# Mutating a nanobody against a BON domain-containing protein

The target is a BON domain-containing protein from Hyphomicrobiales: MAWWIPGSRDVINGIAVTPPEQDAPILVEEAVRLALEKDPLVDAAQVRVGVRRRVVRLTGWTKTEAIRAAAEADAWFVFSVDDVINEIEVGS

The starting nanobody, numbered sequentially along its chain: QVQLQESGGGLVQAGGSLRLSCAASGSISSSWKMTWYRQAPGKQREWVATMLSLGYAKYASSVEGRFTLSRDNAKNTVYLQMNSLKPEDTAVYYCNLLQRSSEYWGQGTQVTVSS

Modelled complex:
């Protein structure tokens, strides 16, 4: 529920707790996809999101490095993300 | 391994300013998330602000406009500039680093804001 709030996975709704989301990678993936969809800089249809044990892997391509970085930031700011591996290719 | 050390806490009157530092030593990744939390006596730990290695930052609504994150990459240090401090900002402030699926915490620095 509070996965849109930036910060540690130990903080839900501004309160530090131990969250159970380590067993729910589909919820992390959905949160990252939504964050990408809400970012006007990012064409979410061209970015693929994979999640395992709170590690997000981004693949696909973007037009510029600035857009690639924006997509990575969107993933990092999802509350329960512990690491982002950015494999997005930049078109030229 | 990574070690984090906070500094810059202290006693300040309401309306004053402090700058906290979180210095990291050890093997620092090119991709990371550093977060400031705070905990007041008898309360649960609260998210304050987050900075990414990419340079992006976000702030809790209670501190937005008053607190600013910055960094010095040569020193592997993130700073939290705290302006217009209020008594409710009184807490122990902790820095947290996430990199390569690992989490690191500092020991905390006390901030006390008197009315």
């Amino acid at each position: 529920m509070a996965w849109w709030i930036p910060g540690s996975r130990d903080v839900i709704n501004g309160i530090a707790v131990t969250p159970p989301e380590q067993d729910a990678p589909i919820l992390v993936e959905e949160a990252v996809r939504l964050a990408l969809e809400k970012d006007p800089l990012v064409d979410a249809a061209q970015v693929r999101v994979g999640v395992r044990r709170r590690v997000v892997r981004l693949t696909g391509w973007t037009k510029t490095e600035a857009i690639r970085a924006a997509a990575e930031a969107d993933a990092w700011f999802v509350f329960s993300v512990d690491d982002v591996i950015n494999e997005i290719e930049v078109g030229s | 391994q990574v070690q984090l050390q906070e500094s810059g806490g202290g006693l300040v009157q309401a309306g004053g300013s402090l700058r906290l530092s979180c210095a990291a030593s050890g093997s620092i990744s090119s991709s990371w998330k550093m977060t400031w939390y705070r905990q007041a006596p008898g309360k649960q730990r609260e998210w304050v602000a987050t900075m990414l290695s990419l340079g992006y930052a976000k702030y809790a609504s209670s501190v937005e406009g008053r607190f600013t994150l910055s960094r010095d990459n040569a020193k592997n240090t993130v700073y939290l500039q705290m302006n217009s401090l209020k008594p409710e900002d009184t807490a122990v402030y902790y820095c947290n680093l996430l990199q390569r699926s690992s989490e690191y915490w500092g020991q905390g620095t006390q901030v006390t804001v008197s009315s």

All structures and effects described here come from computational prediction, not measurement, and real binding may differ.

1. The starting design is the first baseline. Its Thr35 in CDR1 makes no lasting target contact, while Leu54 in CDR2 rests against the target's Glu72 and Ala73. Do T35A and L54F help or harm predicted binding? They harm it greatly. Ala35 remains out of contact, and Phe54 additionally reaches the target's Ala69 and Trp76, but the binder shifts and its Ser31 loses a hydrogen bond to Trp76. The larger ring may gain contact at the expense of the surrounding fit.

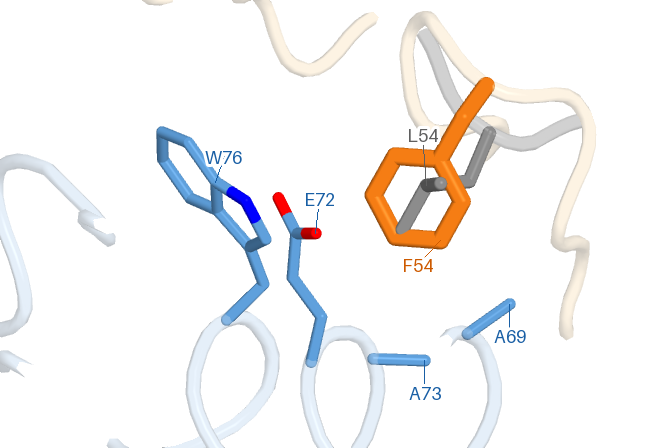
L54F beside Ala69, Glu72, Ala73 and Trp76, with the old side chain gray, the new one orange and target residues blue. Each close-up shows one of several predicted models, with close polar atoms joined by dashes; the description keeps to bonds found in a majority of the models.

2. L54W replaces the same leucine, and S101H replaces a CDR3 serine whose backbone hydrogen-bonds to the target's Asp83. Could they cost the binder some of its predicted grip? Yes, the grip loosens sharply. No reliable bound arrangement emerges, so the new contacts are unknown. Tryptophan may be too bulky here, though histidine could also be responsible.

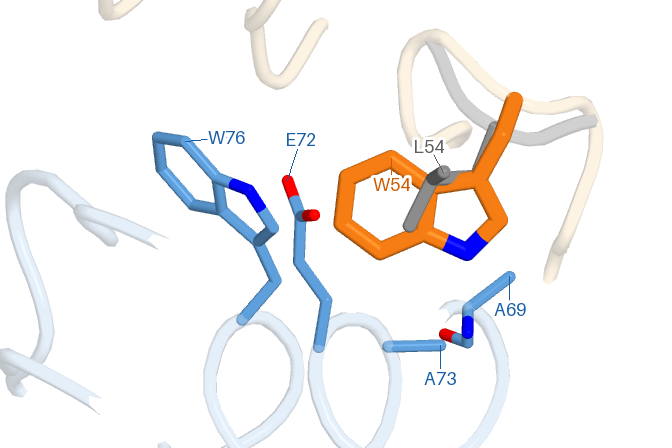
L54W, laid onto the baseline's pose, near target Ala69, Glu72, Ala73 and Trp76.

3. The binder's Leu98 in CDR3 only grazes the target's Trp76, Val81 and Asp82, while Ser101 bonds to Asp83. Is a candidate with L98M and S101K predicted to bind worse than the baseline? Yes, it is worse. The binder moves, Met98 meets Asp82, and Lys101 lies against the target's Val55 while forming a backbone-to-backbone hydrogen bond with Asp82. Lysine gains no salt bridge despite the nearby aspartates, but the contacts do not clearly explain the loss.

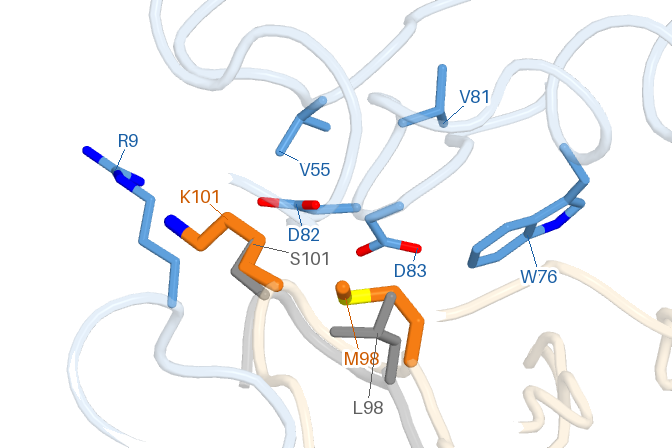
S101K and L98M with target Arg9, Val55, Trp76, Val81, Asp82 and Asp83.

4. L52F changes a CDR2 leucine nestled against the target's Ala73, Trp76 and Phe77. L98Y and S101K accompany it, replacing the light contact around Asp82 and the serine bonded to Asp83. Are they a help, a hindrance or neither for predicted binding? A major hindrance. The binder cannot be placed with confidence. Leucine already suits this hydrophobic patch, and two added rings may crowd the space around Trp76.

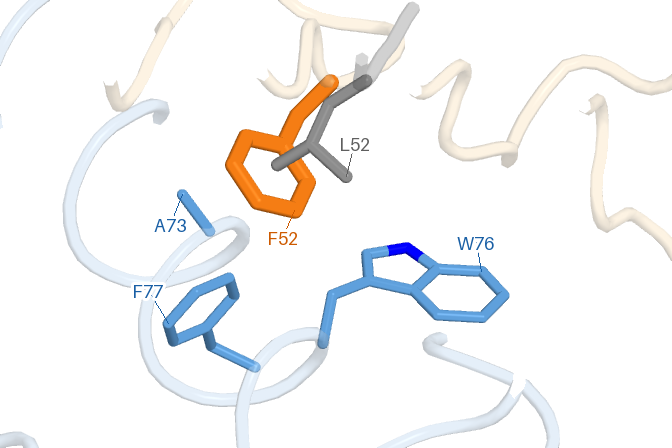
L52F with target Ala73, Trp76 and Phe77.

5. L54I alters the leucine against the target's Glu72 and Ala73, and S101Y the serine bonded to Asp83. Does the pair improve or impair modelled binding? It impairs it severely, leaving no dependable complex. Isoleucine matches leucine in size but branches closer to the backbone, so shape may matter at position 54. The large tyrosine is an equally possible cause.

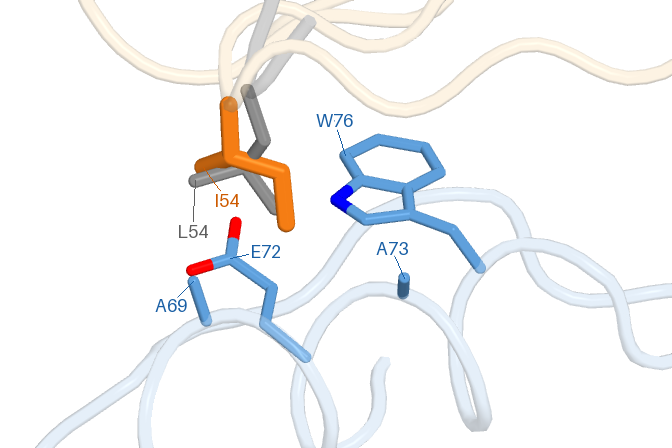
L54I with target Ala69, Glu72, Ala73 and Trp76.

6. The binder's Lys33 in CDR1 leans on the target's Trp76 and hydrogen-bonds to the backbone of Trp76 and Val81, while Ser101 bonds to Asp83. Could K33R and S101G weaken the predicted hold? No, it tightens, and this candidate becomes the baseline. In a shifted pose, Arg33 keeps lysine's contacts, adds bonds to the backbone of Val78 and Phe79, and lies against Phe79, though it nears the target's like-charged Arg9. Gly101 only brushes Asp82 and Asp83, while the binder's Thr50 gains Phe79 and Leu98 settles onto Trp76. Arginine's broad, hydrogen-donating tip plausibly suits the backbone carbonyls where the target's helix ends, although glycine may share the credit.

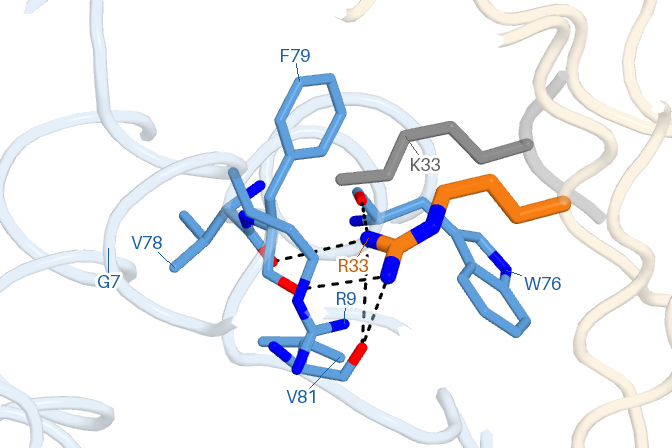
K33R with target Gly7, Arg9, Trp76, Val78, Phe79 and Val81.

7. R33I replaces that backbone-bonding arginine, K58F a CDR2 lysine against the target's Phe77, and L98D the leucine on Trp76 and Asp82. Is this candidate expected to bind less well than the baseline? Yes, far less well, and its position on the target is uncertain. Isoleucine cannot supply arginine's hydrogen bonds, and Asp98 would put a negative charge beside Asp82. Either could contribute.

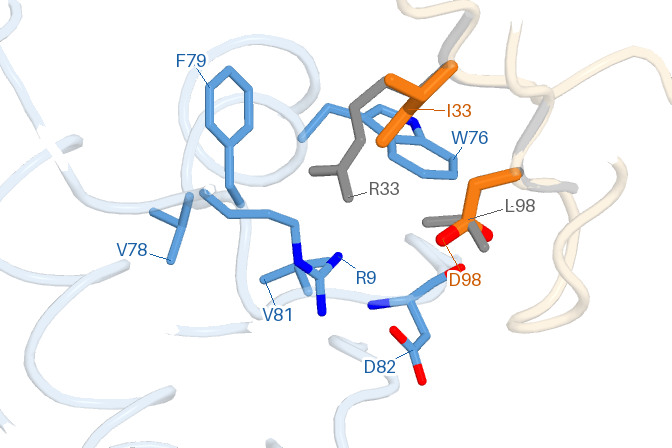
R33I and L98D, laid onto the baseline's pose, near target Arg9, Trp76, Val78, Phe79, Val81 and Asp82.

8. The binder's Ser31 in CDR1 hydrogen-bonds to the target's Glu72 and Trp76, Tyr56 in CDR2 covers Ala73 and Phe77, and Leu98 touches Trp76 and Asp82. What is the predicted verdict on S31L, Y56T and L98A? A serious hindrance, with no trustworthy binding mode. The likely cost is twofold: leucine lacks serine's hydroxyl, and the two smaller residues offer less surface to the target's aromatic rings.

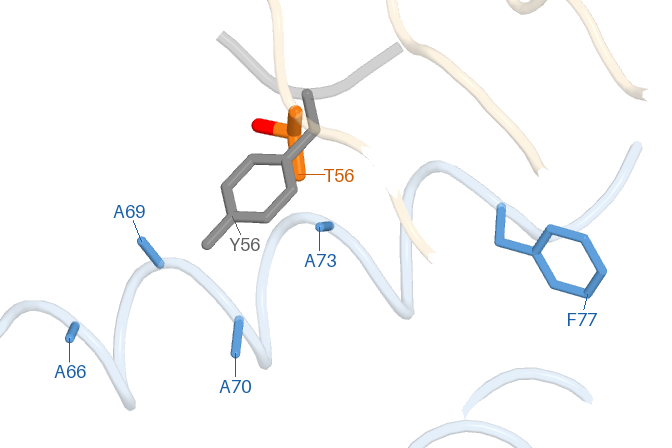
Y56T with target Ala66, Ala69, Ala70, Ala73 and Phe77.

9. L98V alone shortens the binder's leucine against the target's Trp76 and Asp82. Does it help or harm predicted binding? It helps, and is carried into the baseline. Val98 keeps both partners as the binder repositions. In this baseline, Gly101 forms a backbone-to-backbone hydrogen bond with Asp82, and Tyr56 also reaches Ala69. A compact hydrophobic side chain may let the binder seat better while still covering Trp76.

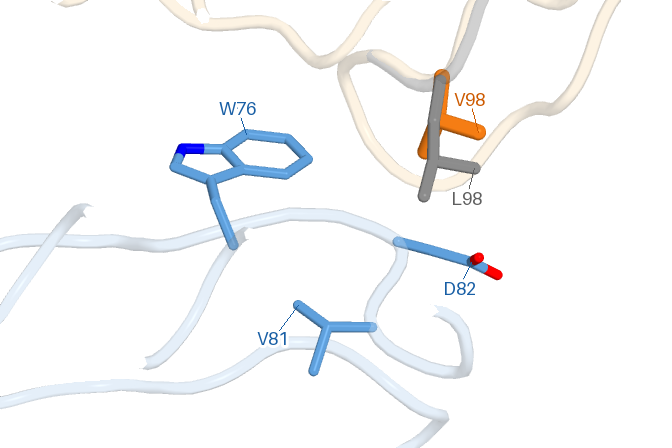
L98V, with the old binder laid onto the new pose, near target Trp76, Val81 and Asp82.

10. The binder's Tyr56 spans the target's Ala69, Ala73 and Phe77, Ala57 skims Phe77, and Arg100 in CDR3 skims Asp82 and Asp83. Could Y56W, A57Y and R100N loosen the modelled grip? Yes, drastically, and no convincing complex forms in the prediction. Adjacent large rings may overfill the CDR2 contact, and asparagine removes a positive charge near the aspartates.

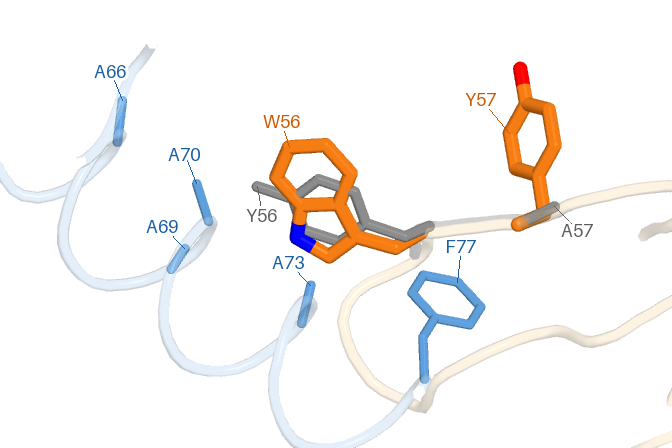
Y56W and A57Y, laid onto the baseline's pose, near target Ala66, Ala69, Ala70, Ala73 and Phe77.

11. Y56M replaces the same tyrosine, and G101W the glycine bonded to the backbone of the target's Asp82. Is the result a poorer predicted binder than the baseline? Yes, much poorer. The pose changes, Met56 retains Ala73 and Phe77 but loses Ala69, and Trp101 finds no stable contact. Methionine probably covers the helix less fully, and the larger residue at 101 brings nothing to replace the lost bond.

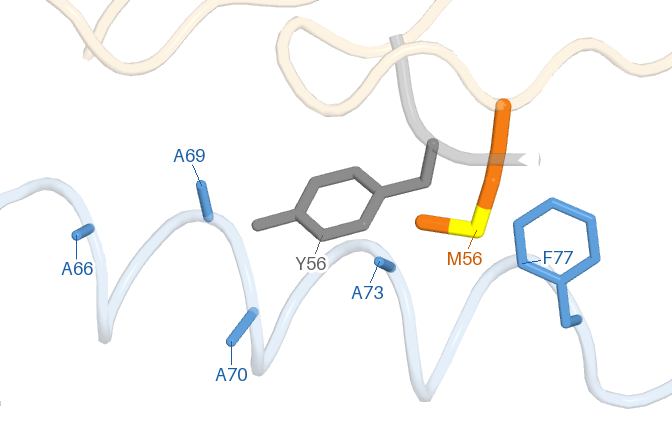
Y56M with target Ala66, Ala69, Ala70, Ala73 and Phe77.

12. R33S changes the arginine bonded to the target's backbone at Trp76, Val78, Phe79 and Val81. Y56H and A57V change the tyrosine on the helix and the alanine near Phe77. Are they expected to aid binding, hinder it or do neither? They hinder it badly, and the binder's placement is unresolved. Serine can donate a hydrogen bond but is probably too short to stand in for arginine, while histidine offers a smaller, more polar ring than tyrosine.

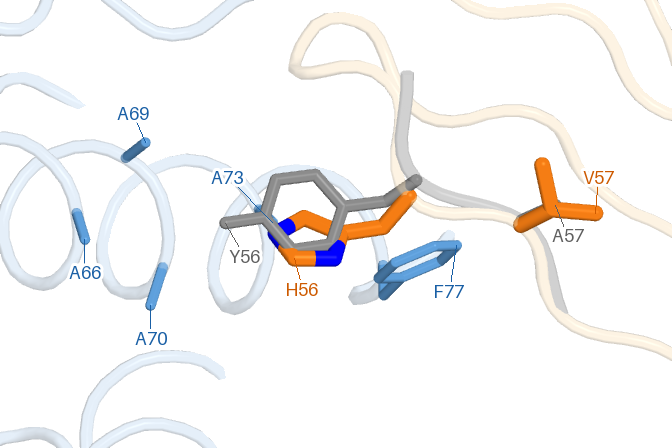
Y56H and A57V, laid onto the baseline's pose, near target Ala66, Ala69, Ala70, Ala73 and Phe77.

13. The binder's Arg33 and Gly101 both bond to the target's backbone, and Tyr56 covers Ala69, Ala73 and Phe77. Do R33L, Y56F and G101N strengthen or weaken predicted binding? They weaken it greatly, giving no credible pose. Losing arginine's hydrogen bonds is a likely cause, so this says little about whether Tyr56 needs its hydroxyl.

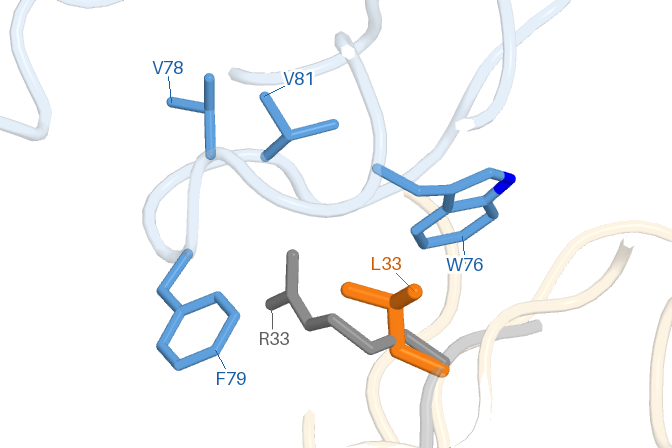
R33L, laid onto the baseline's pose, near target Trp76, Val78, Phe79 and Val81.

14. Y56V replaces the ring over the target's Ala69, Ala73 and Phe77, and G101K the glycine bonded to Asp82. Could they reduce the expected hold? Yes, by a wide margin, and the complex is too uncertain to read. Valine probably cannot span the same patch. Lysine might seem suited to Asp82, but the target's Arg9 and Arg53 are also nearby and could offset that attraction.

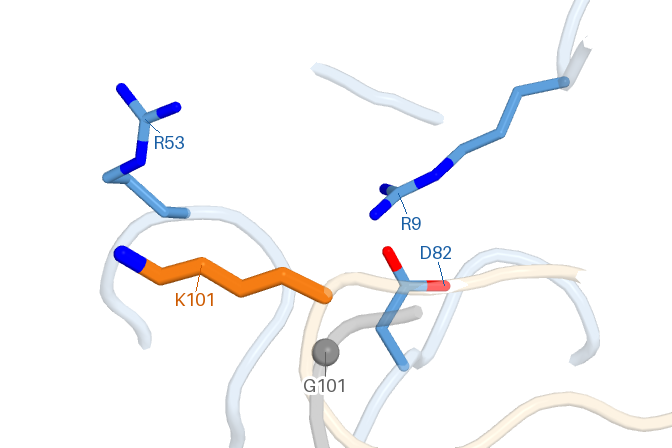
G101K, laid onto the baseline's pose, near target Arg9, Arg53 and Asp82.

15. The binder's Met34 in CDR1 has no persistent target contact, Lys58 lies against the target's Phe77, and Ser102 in CDR3 just reaches Asp82. Is a candidate with M34L, K58R and S102R predicted to be worse than the baseline? No, it is better, and all three are kept. Each new residue has the same contacts as the old one, so these do not explain the gain. Arginine's flat tip may suit Phe77, or added positive charge may suit the nearby aspartates, but no single mutation can be credited.

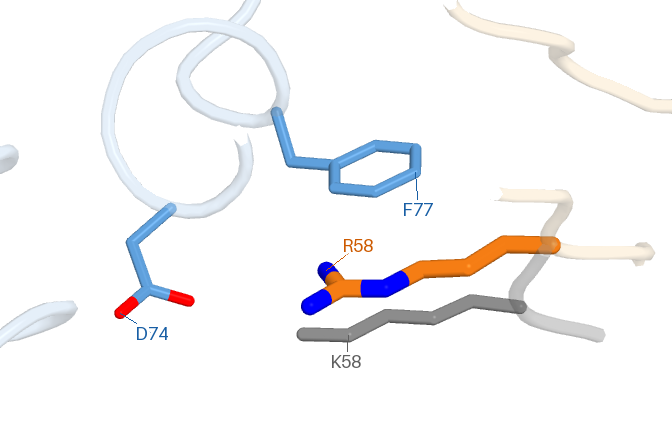
K58R with target Asp74 and Phe77.

16. The binder's Leu52 sits against the target's Ala73, Trp76 and Phe77, Arg100 grazes Asp82 and Asp83, and Gly101 bonds to Asp82. Are L52V, R100Y and G101N a help, a hindrance or neither in the prediction? A large hindrance. All three keep their partners, and as the pose shifts, Asn101 gains the target's Val55, Leu54 gains Ala69 and Arg58 forms a salt bridge with Asp74. The loss is not evident from these contacts. Valine may fill the hydrophobic patch less snugly, or Arg100's charge may be missed.

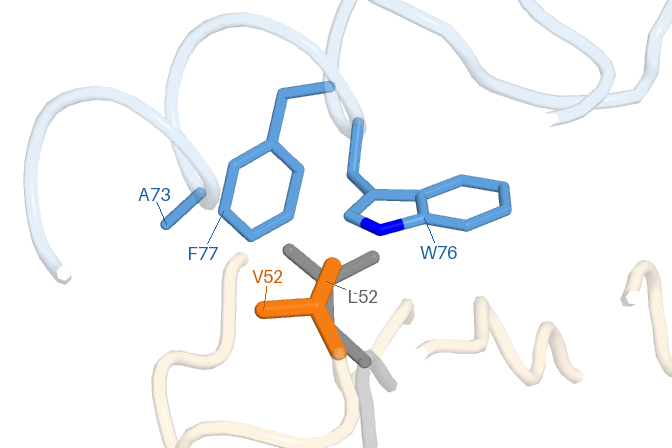
L52V with target Ala73, Trp76 and Phe77.

The best design is candidate 15, carrying K33R, M34L, K58R, L98V, S101G and S102R. It has a confidently modelled interface and is predicted to bind far better than the start: QVQLQESGGGLVQAGGSLRLSCAASGSISSSWRLTWYRQAPGKQREWVATMLSLGYARYASSVEGRFTLSRDNAKNTVYLQMNSLKPEDTAVYYCNLVQRGREYWGQGTQVTVSS

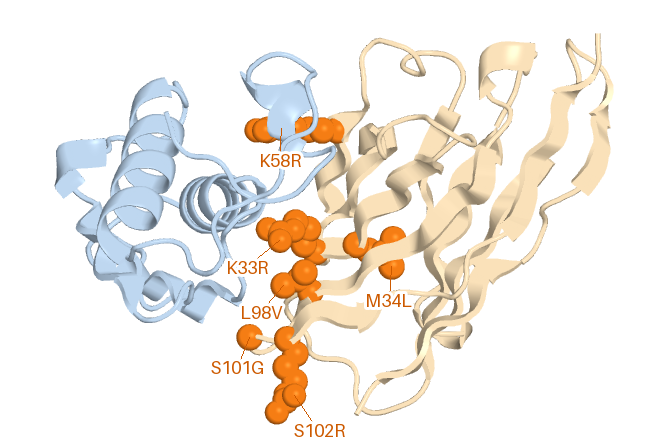
The final complex, with the target pale blue, the binder pale orange and side chains that differ from the start as orange spheres.

The predictions favor a binder that covers the target's helix around Ala73, Trp76 and Phe77 and hydrogen-bonds to the backbone just beyond it. Binder position 33 favors arginine, which reaches the backbone of Trp76, Val78, Phe79 and Val81, and Ser31 supplies a small polar partner for Glu72 and Trp76. Leu52, Leu54 and Tyr56 provide the hydrophobic cover, with Arg58 against Phe77 and Thr50 against Phe77 and Phe79. From the framework, Trp47 meets Phe79 and Arg45 meets Pro6. In CDR3, the predictions favor compact valine at 98, the only mutation tested alone, and glycine at 101, bonding to Asp82 through its backbone.

They disfavor short or nonpolar residues at 33, reshaping the side chains at 52, 54 and 56, rings or negative charge at 98, and larger residues at 101. These warnings are tentative because each rests on combined mutations. Extra contacts, even a new salt bridge, do not by themselves mean better predicted binding.